Substitutions in a nanobody against a plasmid maintenance system killer

The target is the plasmid maintenance system killer protein from Bdellovibrionales.

Target sequence: MIKDFSNKLASDLYHKGSCKGLPRQYWLRAIHLLEVMDAVESFEELKRQGFPPSVRLHPLAGKRKGEWAIDIHKISGWRITFRFEQSEFVDVKVEDYH

Starting nanobody, numbered sequentially along the chain: QVQLVETGGGLVQPGGSLKLSCAASGSGFTEYTYGWYRQAPGKQRELVATMFRSGSTNSEDSVKGRFTISRDNAKNTVYLQMNSLKPEDTAVYYCNAKEQLPSGRRYWGQGTQVTVSS

The predicted pose of the binder on its target:
């Protein structure tokens, strides 16, 4: 389950189905991933979802240690990042990693 | 608010099929995300398939290609078509409805038993 969003891009995608900043071709996939994250009851359930390999759930390193990412579109660098705390996904955001 | 009632469970042989129904009563049928969950004895409840507000769907790896979630907006009903059933699919199946954030409130049905056995 998602507890909160840490940027407007992710919040708008989830609540409005649209956003400013993410190319429109990625909206449906980003929304789908956010909805799956909100539907699951645990991080282990998220890992068992039948995602395409390109979603690539992975931890972040360095100063972002403790965060996780799933790819919206690997080549463009668009991804969803989050922390998992107290059985919830927190600080959920959509970002461009370049 | 929504109330959920599951039907369609039963005893079936391996390789068989069942179709579960989740009847929703209350307002705003299309405003919820619906999930089918299952819980086998001694195991944690797990998400099996999801029907999103958009009408798009997702399913867990172990049931992908065998189970299909669908909905009928005119009947306020969500379905789970289960094909190629295995003994491992034996569980109580629960329907869930979830409100959008920030509320995020969940509503559960009472469950329906599915038993896959020779």
């Amino acid at each position: 389950m998602i507890k909160d969003f840490s940027n407007k891009l992710a919040s708008d995608l989830y609540h409005k189905g649209s956003c400013k900043g993410l190319p429109r071709q990625y909206w449906l996939r980003a929304i789908h991933l956010l909805e799956v994250m909100d539907a699951v009851e645990s991080f282990e359930e998220l890992k068992r979802q039948g995602f395409p390999p390109s979603v690539r759930l992975h931890p972040l390193a360095g100063k972002r240690k403790g965060e996780w990412a799933i790819d919206i579109h690997k080549i463009s660098g668009w991804r969803i990042t989050f922390r998992f705390e107290q059985s919830e996904f927190v600080d959920v955001k959509v970002e461009d990693y370049h | 608010q929504v109330q959920l009632v599951e039907t369609g469970g039963g005893l079936v042989q391996p390789g068989g099929s069942l179709k579960l129904s989740c009847a929703a009563s209350g307002s705003g049928f299309t405003e919820y995300t619906y999930g089918w969950y299952r819980q086998a004895p001694g195991k944690q409840r797990e998400l099996v398939a999801t029907m999103f507000r958009s009408g798009s769907t997702n399913s867990e790896d172990s049931v992908k290609g065998r189970f299909t979630i669908s909905r009928d907006n005119a009947k306020n009903t969500v379905y789970l078509q289960m094909n190629s059933l295995k003994p491992e699919d034996t569980a109580v199946y629960y329907c869930n409805a979830k409100e959008q954030l920030p509320s995020g409130r969940r509503y559960w049905g009472q469950g329906t038993q599915v038993t896959v056995s020779s």

Every structure and outcome here is a prediction, with no binding experiment behind it.

1. What happens with tryptophan in place of the nanobody's Thr50 and histidines in place of Phe52 and Asn58? Thr50 grazes target Ala39, Phe52 rests on the target helix at His32, Glu35 and Val36, and Asn58 touches that helix and hydrogen-bonds to target Gln49. The variant ranks worse than its parent, the starting design. No reliable pose emerges to show which substitution matters.

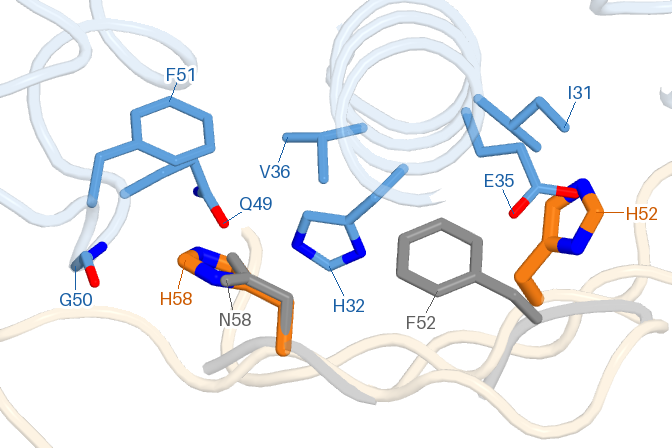
Histidines (orange) in place of Phe52 and Asn58 (gray), overlaid on the parent's pose near target His32, Val36 and Gln49 (blue). The close-ups each come from a single predicted structure, whose polar contacts are dashed; the text follows the consensus of the predictions, so the two can differ.

2. What about leucine in place of Phe52 and isoleucine in place of Arg53? Phe52 covers the target helix, while Arg53 makes a salt bridge to target Glu35 and a hydrogen bond to target Tyr14's backbone. Predicted binding is weaker. The pose is uncertain, but losing both a flat ring and a complementary charge could be costly.

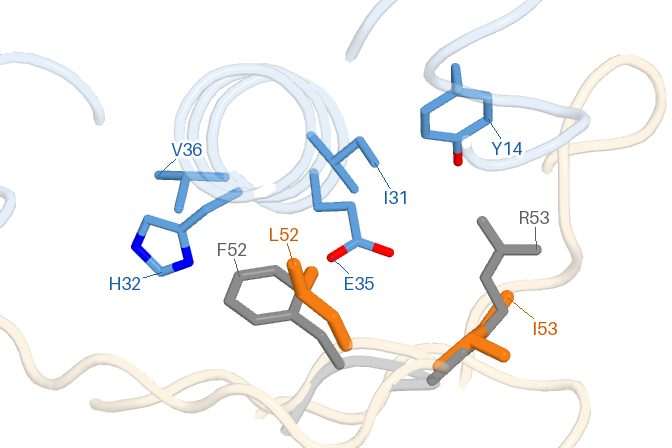
Leucine and isoleucine in place of Phe52 and Arg53, overlaid on the parent's pose near target Tyr14, His32 and Glu35.

3. How do tyrosine in place of Phe52 and lysine in place of Arg106 fare? Phe52 lies on the helix, and Arg106 touches target Met1 and hydrogen-bonds to the backbone of target Asp38 and Ala39. The pair scores below the parent. There is no dependable pose, though lysine may be unable to reproduce arginine's spread of hydrogen bonds.

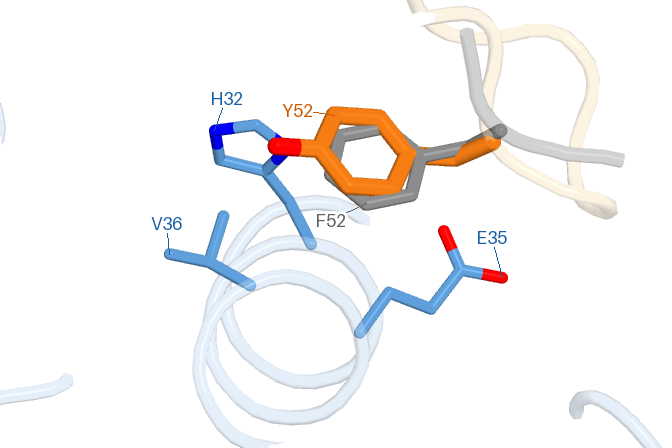
Tyrosine in place of Phe52, beside target His32, Glu35 and Val36.

4. What follows from lysine in place of Phe52 and histidine in place of Gln100? The ring sits against the helix, whereas Gln100 only brushes target Tyr14 and His15. This variant comes out behind in the prediction. Its placement is unresolved, but a charge may be a poor match for the nonpolar target Val36.

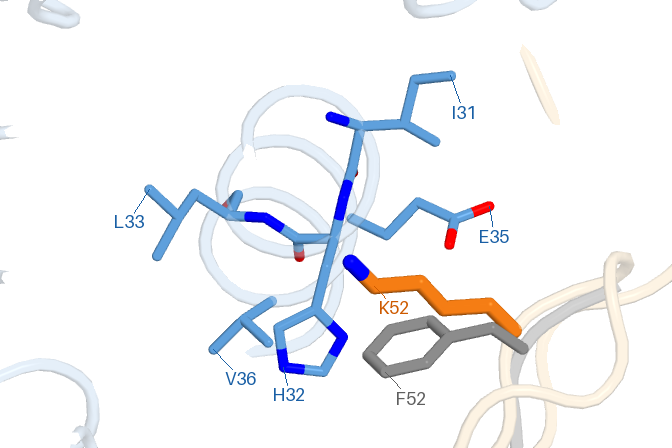
Lysine in place of Phe52, overlaid on the parent's pose near target His32, Glu35 and Val36.

5. What do serine in place of Asn58 and isoleucine in place of Arg106 do? Asn58 hydrogen-bonds to target Gln49, and Arg106 to the target backbone at Asp38 and Ala39. Together they are predicted to impair binding. No clear pose results, though serine may be too short to reach, and isoleucine's side chain cannot hydrogen-bond.

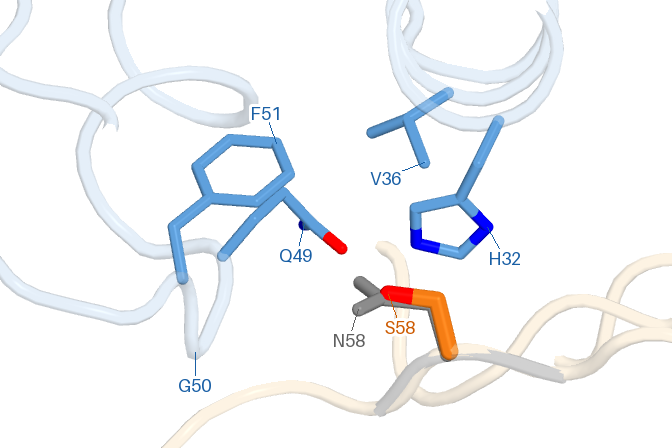
Serine in place of Asn58, overlaid on the parent's pose near target His32, Val36 and Gln49.

6. What about phenylalanine in place of Ser54 and isoleucine in place of Leu101? Ser54 skims target Glu35. Leu101 nestles against target Ile2, Phe5 and Tyr14, its backbone hydrogen-bonded to target His15. The variant ranks better and becomes the parent. Ile101's backbone bonds to Tyr14, while nanobody Pro102 takes over packing against Phe5 and Tyr14. Nanobody Gln100 gains a hydrogen bond to Glu35, and Arg53 loses its links to Tyr14 and Glu35. Phe54 makes little contact, so a resettling of the CDR3 loop around position 101 may explain the gain.

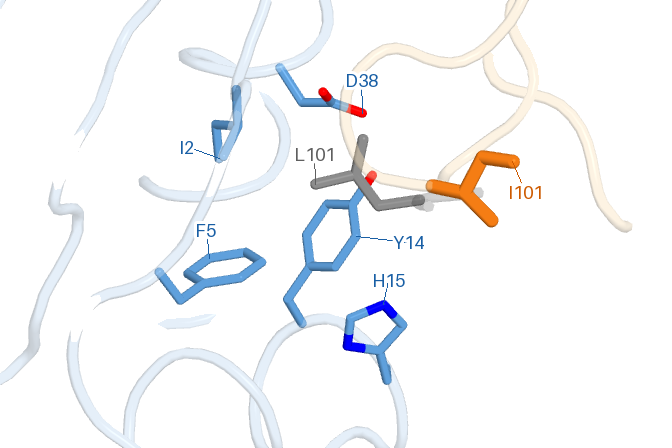
Isoleucine in place of Leu101, beside target Ile2, Phe5, Tyr14 and His15.

7. How does this parent respond to tyrosine in place of Phe52 and aspartate in place of Ser59? Phe52 here contacts target Glu35 and Val36, and Ser59 grazes target Gln49 and Gly50. Predicted binding is far stronger, and both substitutions carry forward. Tyr52 also reaches target His32, Phe54 meets target Ile31, and the backbones of Arg53 and Phe54 bond to Glu35. The nanobody's framework residues Tyr37 and Leu47 lose contacts, and Asp59 has no lasting partner. The CDR2 loop seems better seated, but neither substitution can claim the credit alone, especially as tyrosine was in round 3's losing pair.

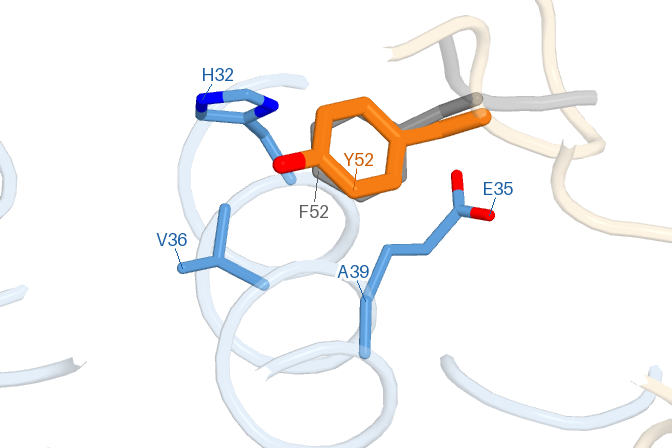
Tyrosine in place of Phe52, beside target His32, Glu35, Val36 and Ala39.

8. What comes of asparagine in place of Thr33, serine in place of Tyr52 and phenylalanine in place of Gln100? Thr33 lightly touches target Glu35 and Ala39, Tyr52 covers the helix, and Gln100 leans on target Tyr14. The variant ranks far worse. It has no trustworthy pose, but serine probably leaves much of the ring's patch uncovered.

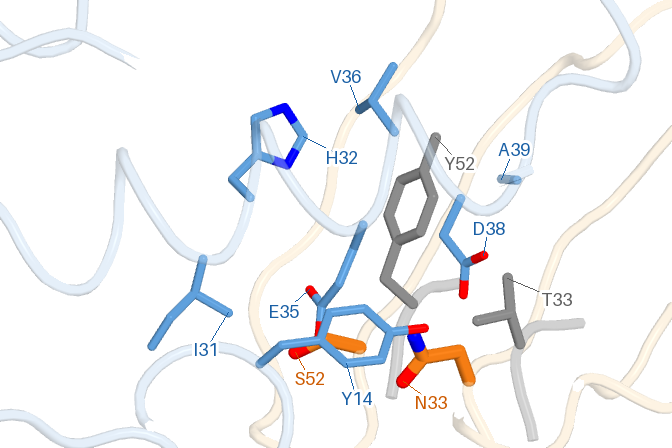
Serine in place of Tyr52 and asparagine in place of Thr33, near target His32, Glu35, Val36 and Ala39.

9. What about tryptophan in place of Tyr52, leucine in place of Lys98 and glycine in place of Glu99? Tyr52 lies on the helix, and Lys98 forms a salt bridge with target Asp38, which Glu99 hardly touches. The result scores far below the parent. Trp52 and Leu98 keep the packing and add target Ala39, but the salt bridge goes, as do hydrogen bonds from nanobody Phe54 and Ser56. The added packing may not repay those polar losses, and glycine may loosen the loop.

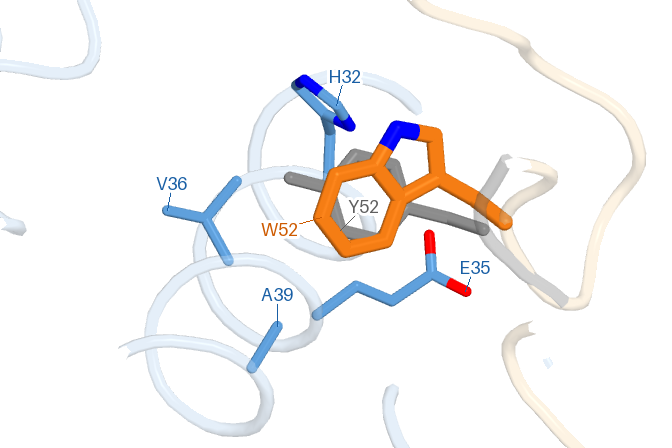
Tryptophan in place of Tyr52, beside target His32, Glu35, Val36 and Ala39.

10. How do serine in place of Phe54, arginine in place of Lys98 and methionine in place of Gln100 fare? Phe54 lies against target Lys16, Gly17 and Ile31, Lys98 pairs with target Asp38, and Gln100 contacts target Tyr14. They come out far behind in the prediction. With the pose unsettled, losing Phe54's broad ring is only one candidate cause.

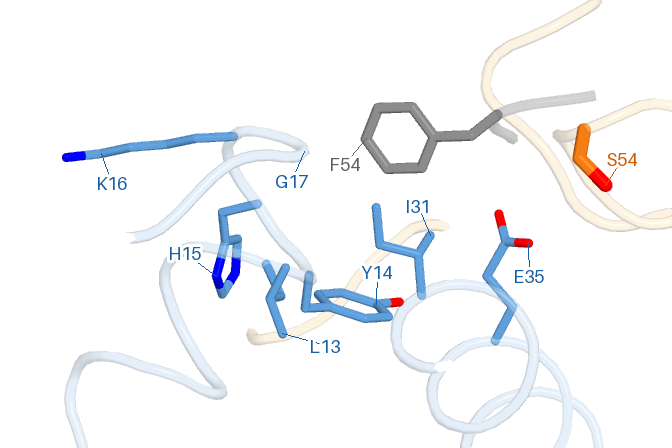
Serine in place of Phe54, near target Lys16, Gly17 and Ile31.

11. What happens with glutamine in place of Tyr52 and arginine in place of Ser56? Both old residues touch target His32, and Ser56 hydrogen-bonds to it. Predicted binding is much weaker. No firm pose is found, but glutamine lacks a ring, and arginine may be too large for serine's spot.

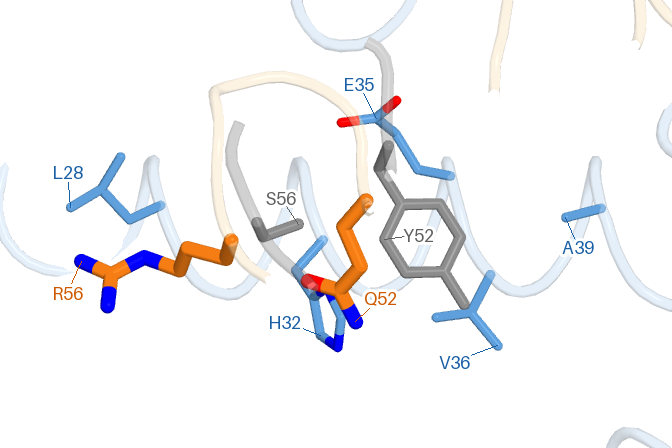
Glutamine and arginine in place of Tyr52 and Ser56, overlaid on the parent's pose near target Leu28, His32 and Val36.

12. What do arginine in place of Lys98 and isoleucine in place of Gly104 do? Lys98 bridges to target Asp38, and Gly104 just reaches target Met1. The variant ranks far worse and cannot be placed reliably. Since the charge is preserved, the trouble may be arginine's shape or the loss of glycine's small size and flexibility.

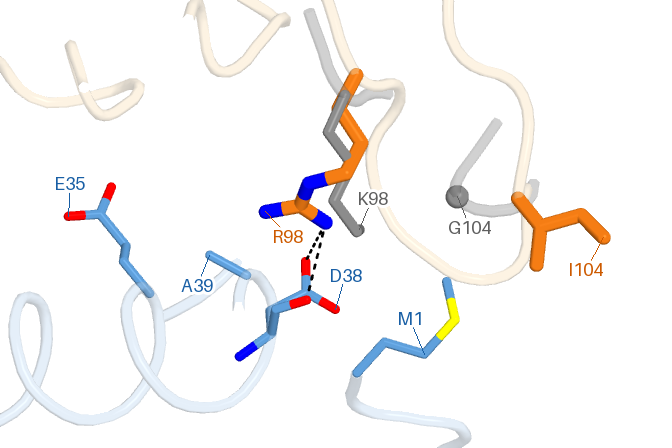
Arginine in place of Lys98 and isoleucine in place of Gly104, near target Met1 and Asp38.

13. What about serine in place of Phe54, arginine in place of Lys98 and phenylalanine in place of Ile101? Phe54 touches target Lys16, Gly17 and Ile31, Lys98 pairs with target Asp38, and Ile101 fits against target Ile2, Phe5 and Tyr14. This scores far below the parent, with no convincing pose. A ring at 101 might crowd its site, but the two substitutions shared with round 10 could equally be responsible.

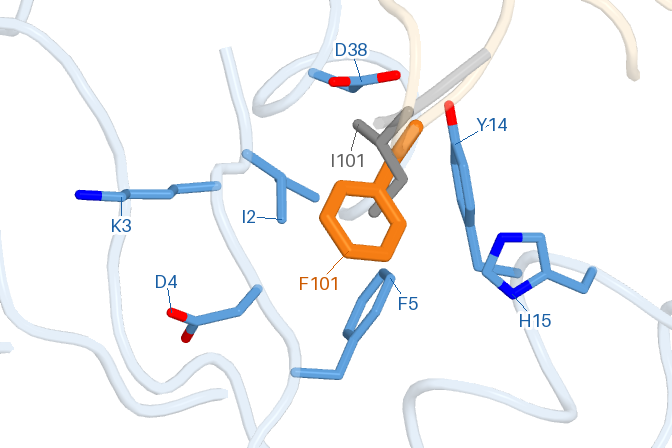
Phenylalanine in place of Ile101, near target Ile2, Phe5 and Tyr14.

14. What follows from arginine in place of Phe54 and isoleucine in place of Gln100? Phe54 spans target Lys16, Gly17 and Ile31, and Gln100 rests on target Tyr14. The pair is predicted to impair binding greatly. Ile100 still touches Tyr14, but Arg54 keeps only Ile31, and the backbone bonds from nanobody positions 53 and 54 to target Glu35 vanish. That suggests a dislodged CDR2, perhaps because arginine brings positive charge near Lys16.

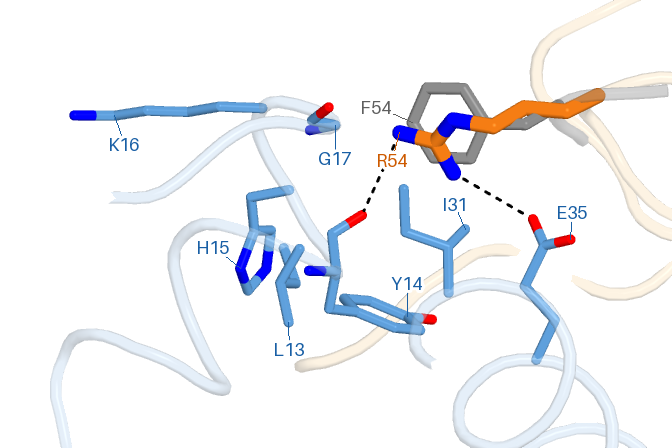
Arginine in place of Phe54, near target Lys16, Gly17, Ile31 and Glu35.

15. How do lysine in place of Thr33 and arginine in place of Gly104 fare? Thr33 brushes target Glu35 and Ala39, and Gly104 brushes target Met1. The variant comes out far behind in the prediction. Those faint contacts do not explain the drop, and the new pose is uncertain. Long, charged side chains may simply lack room.

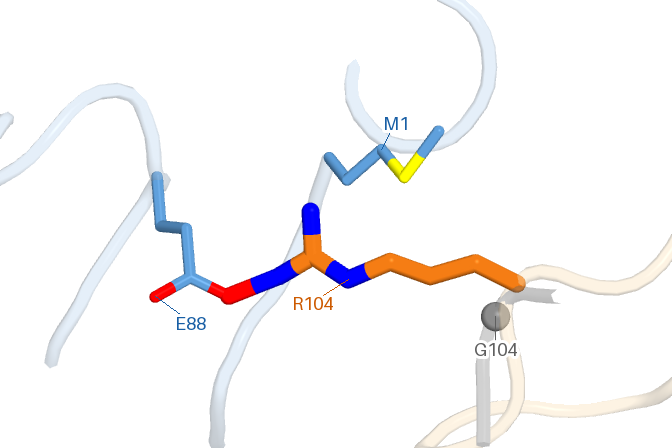
Arginine in place of Gly104, near target Met1 and Glu88.

16. What comes of phenylalanine in place of Tyr52, leucine in place of Ile101 and serine in place of Pro102? Tyr52 covers the helix, Ile101 sits against target Ile2, Phe5 and Tyr14, and Pro102 has no stable contact in this parent. The variant scores above the parent and replaces it. Phe52 and Leu101 retain the packing, and Leu101 adds a backbone bond to target Asp38. Ser102 touches target Met1 and Glu88, hydrogen-bonds to Glu88, and bonds to Ile2's backbone through both its backbone and side chain. Serine offers a backbone NH and a hydroxyl that proline lacks, a likely advantage, though it is never tested alone.

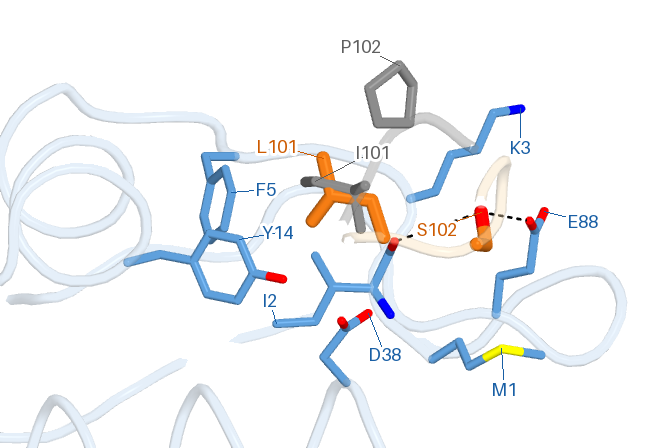
Leucine and serine in place of Ile101 and Pro102, near target Met1, Ile2, Tyr14, Asp38 and Glu88.

17. What about proline in place of Thr33, valine in place of Phe52 and asparagine in place of Ser102? Thr33 grazes target Glu35, Phe52 lies on the helix, and Ser102 bonds to target Ile2 and Glu88. Predicted binding is far weaker. Without a reliable pose, a distorted backbone, reduced helix coverage and disrupted hydrogen bonds are all plausible.

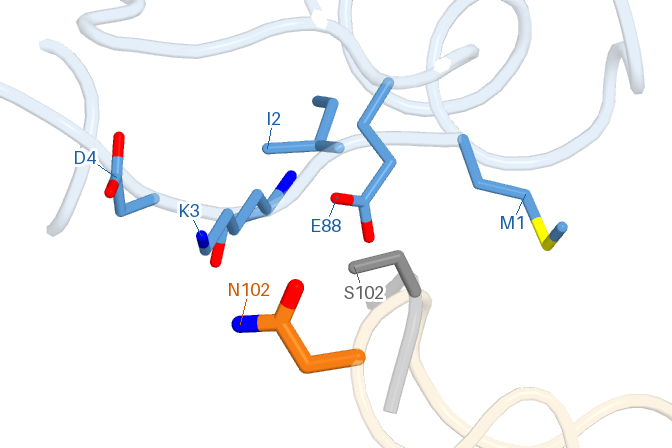
Asparagine in place of Ser102, overlaid on the parent's pose near target Met1, Ile2 and Glu88.

18. What happens with serine in place of Phe52 and lysine in place of Arg106? Phe52 contacts target His32, Glu35 and Val36, while Arg106 bonds to target Ala39's backbone and forms a salt bridge with target Glu41. The variant ranks far worse. Lys106 preserves both links, but Ser52 scarcely reaches the helix, and nanobody Arg53 loses its salt bridge and backbone bond to Glu35. Although a few contacts appear elsewhere, the missing ring seems the likelier cause.

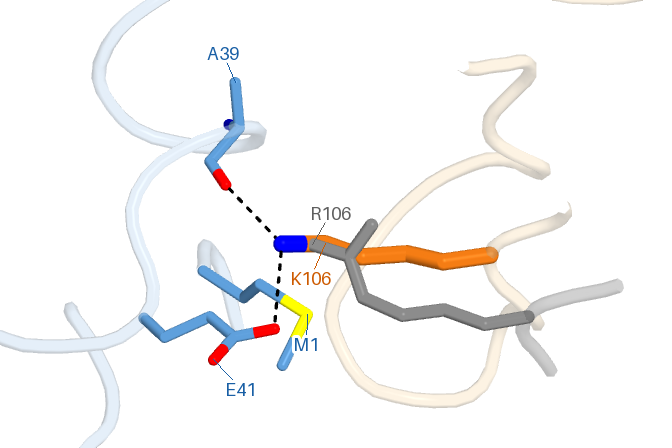
Lysine in place of Arg106, beside target Met1, Ala39 and Glu41.

The best design comes from round 16 and ranks far better than the start. With positions 52 and 101 back to their original residues, it differs by phenylalanine in place of Ser54, aspartate in place of Ser59 and serine in place of Pro102.

Final nanobody: QVQLVETGGGLVQPGGSLKLSCAASGSGFTEYTYGWYRQAPGKQRELVATMFRFGSTNDEDSVKGRFTISRDNAKNTVYLQMNSLKPEDTAVYYCNAKEQLSSGRRYWGQGTQVTVSS

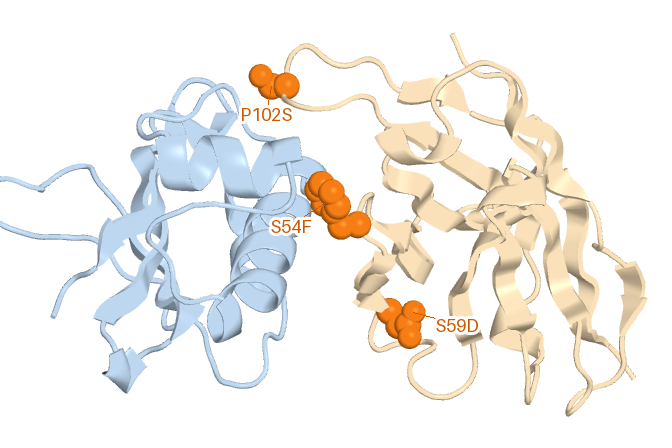
The final complex, with the target pale blue, the nanobody pale orange and the side chains that differ from the start as orange spheres.

What does this target want from a binder? In CDR2, the predictions favor phenylalanine or tyrosine at 52, lying across target His32, Glu35 and Val36, and phenylalanine at 54, against target Lys16, Gly17 and Ile31. Polar nanobody residues flank these rings: Arg53 pairs with target Glu35, a small Ser56 bonds to target His32, and Asn58 bonds to target Gln49. Asp59 arrives with a large gain but has no evident contact role.

In CDR3, the predictions favor Lys98 opposite target Asp38, Gln100 against target Tyr14, and leucine or isoleucine at 101 for the hydrophobic patch of target Ile2, Phe5 and Tyr14. They also favor serine at 102 to hydrogen-bond with target Ile2 and Glu88, and a positive side chain at 106, arginine in the best design, near target Glu41.

The predictions disfavor variants that remove the ring at 52 or 54, replace Lys98 even with arginine, or put bulky side chains at 33, 56 or 104. Because every round combines substitutions, these are patterns rather than isolated effects, and the most often repeated is the preference for a ring at 52.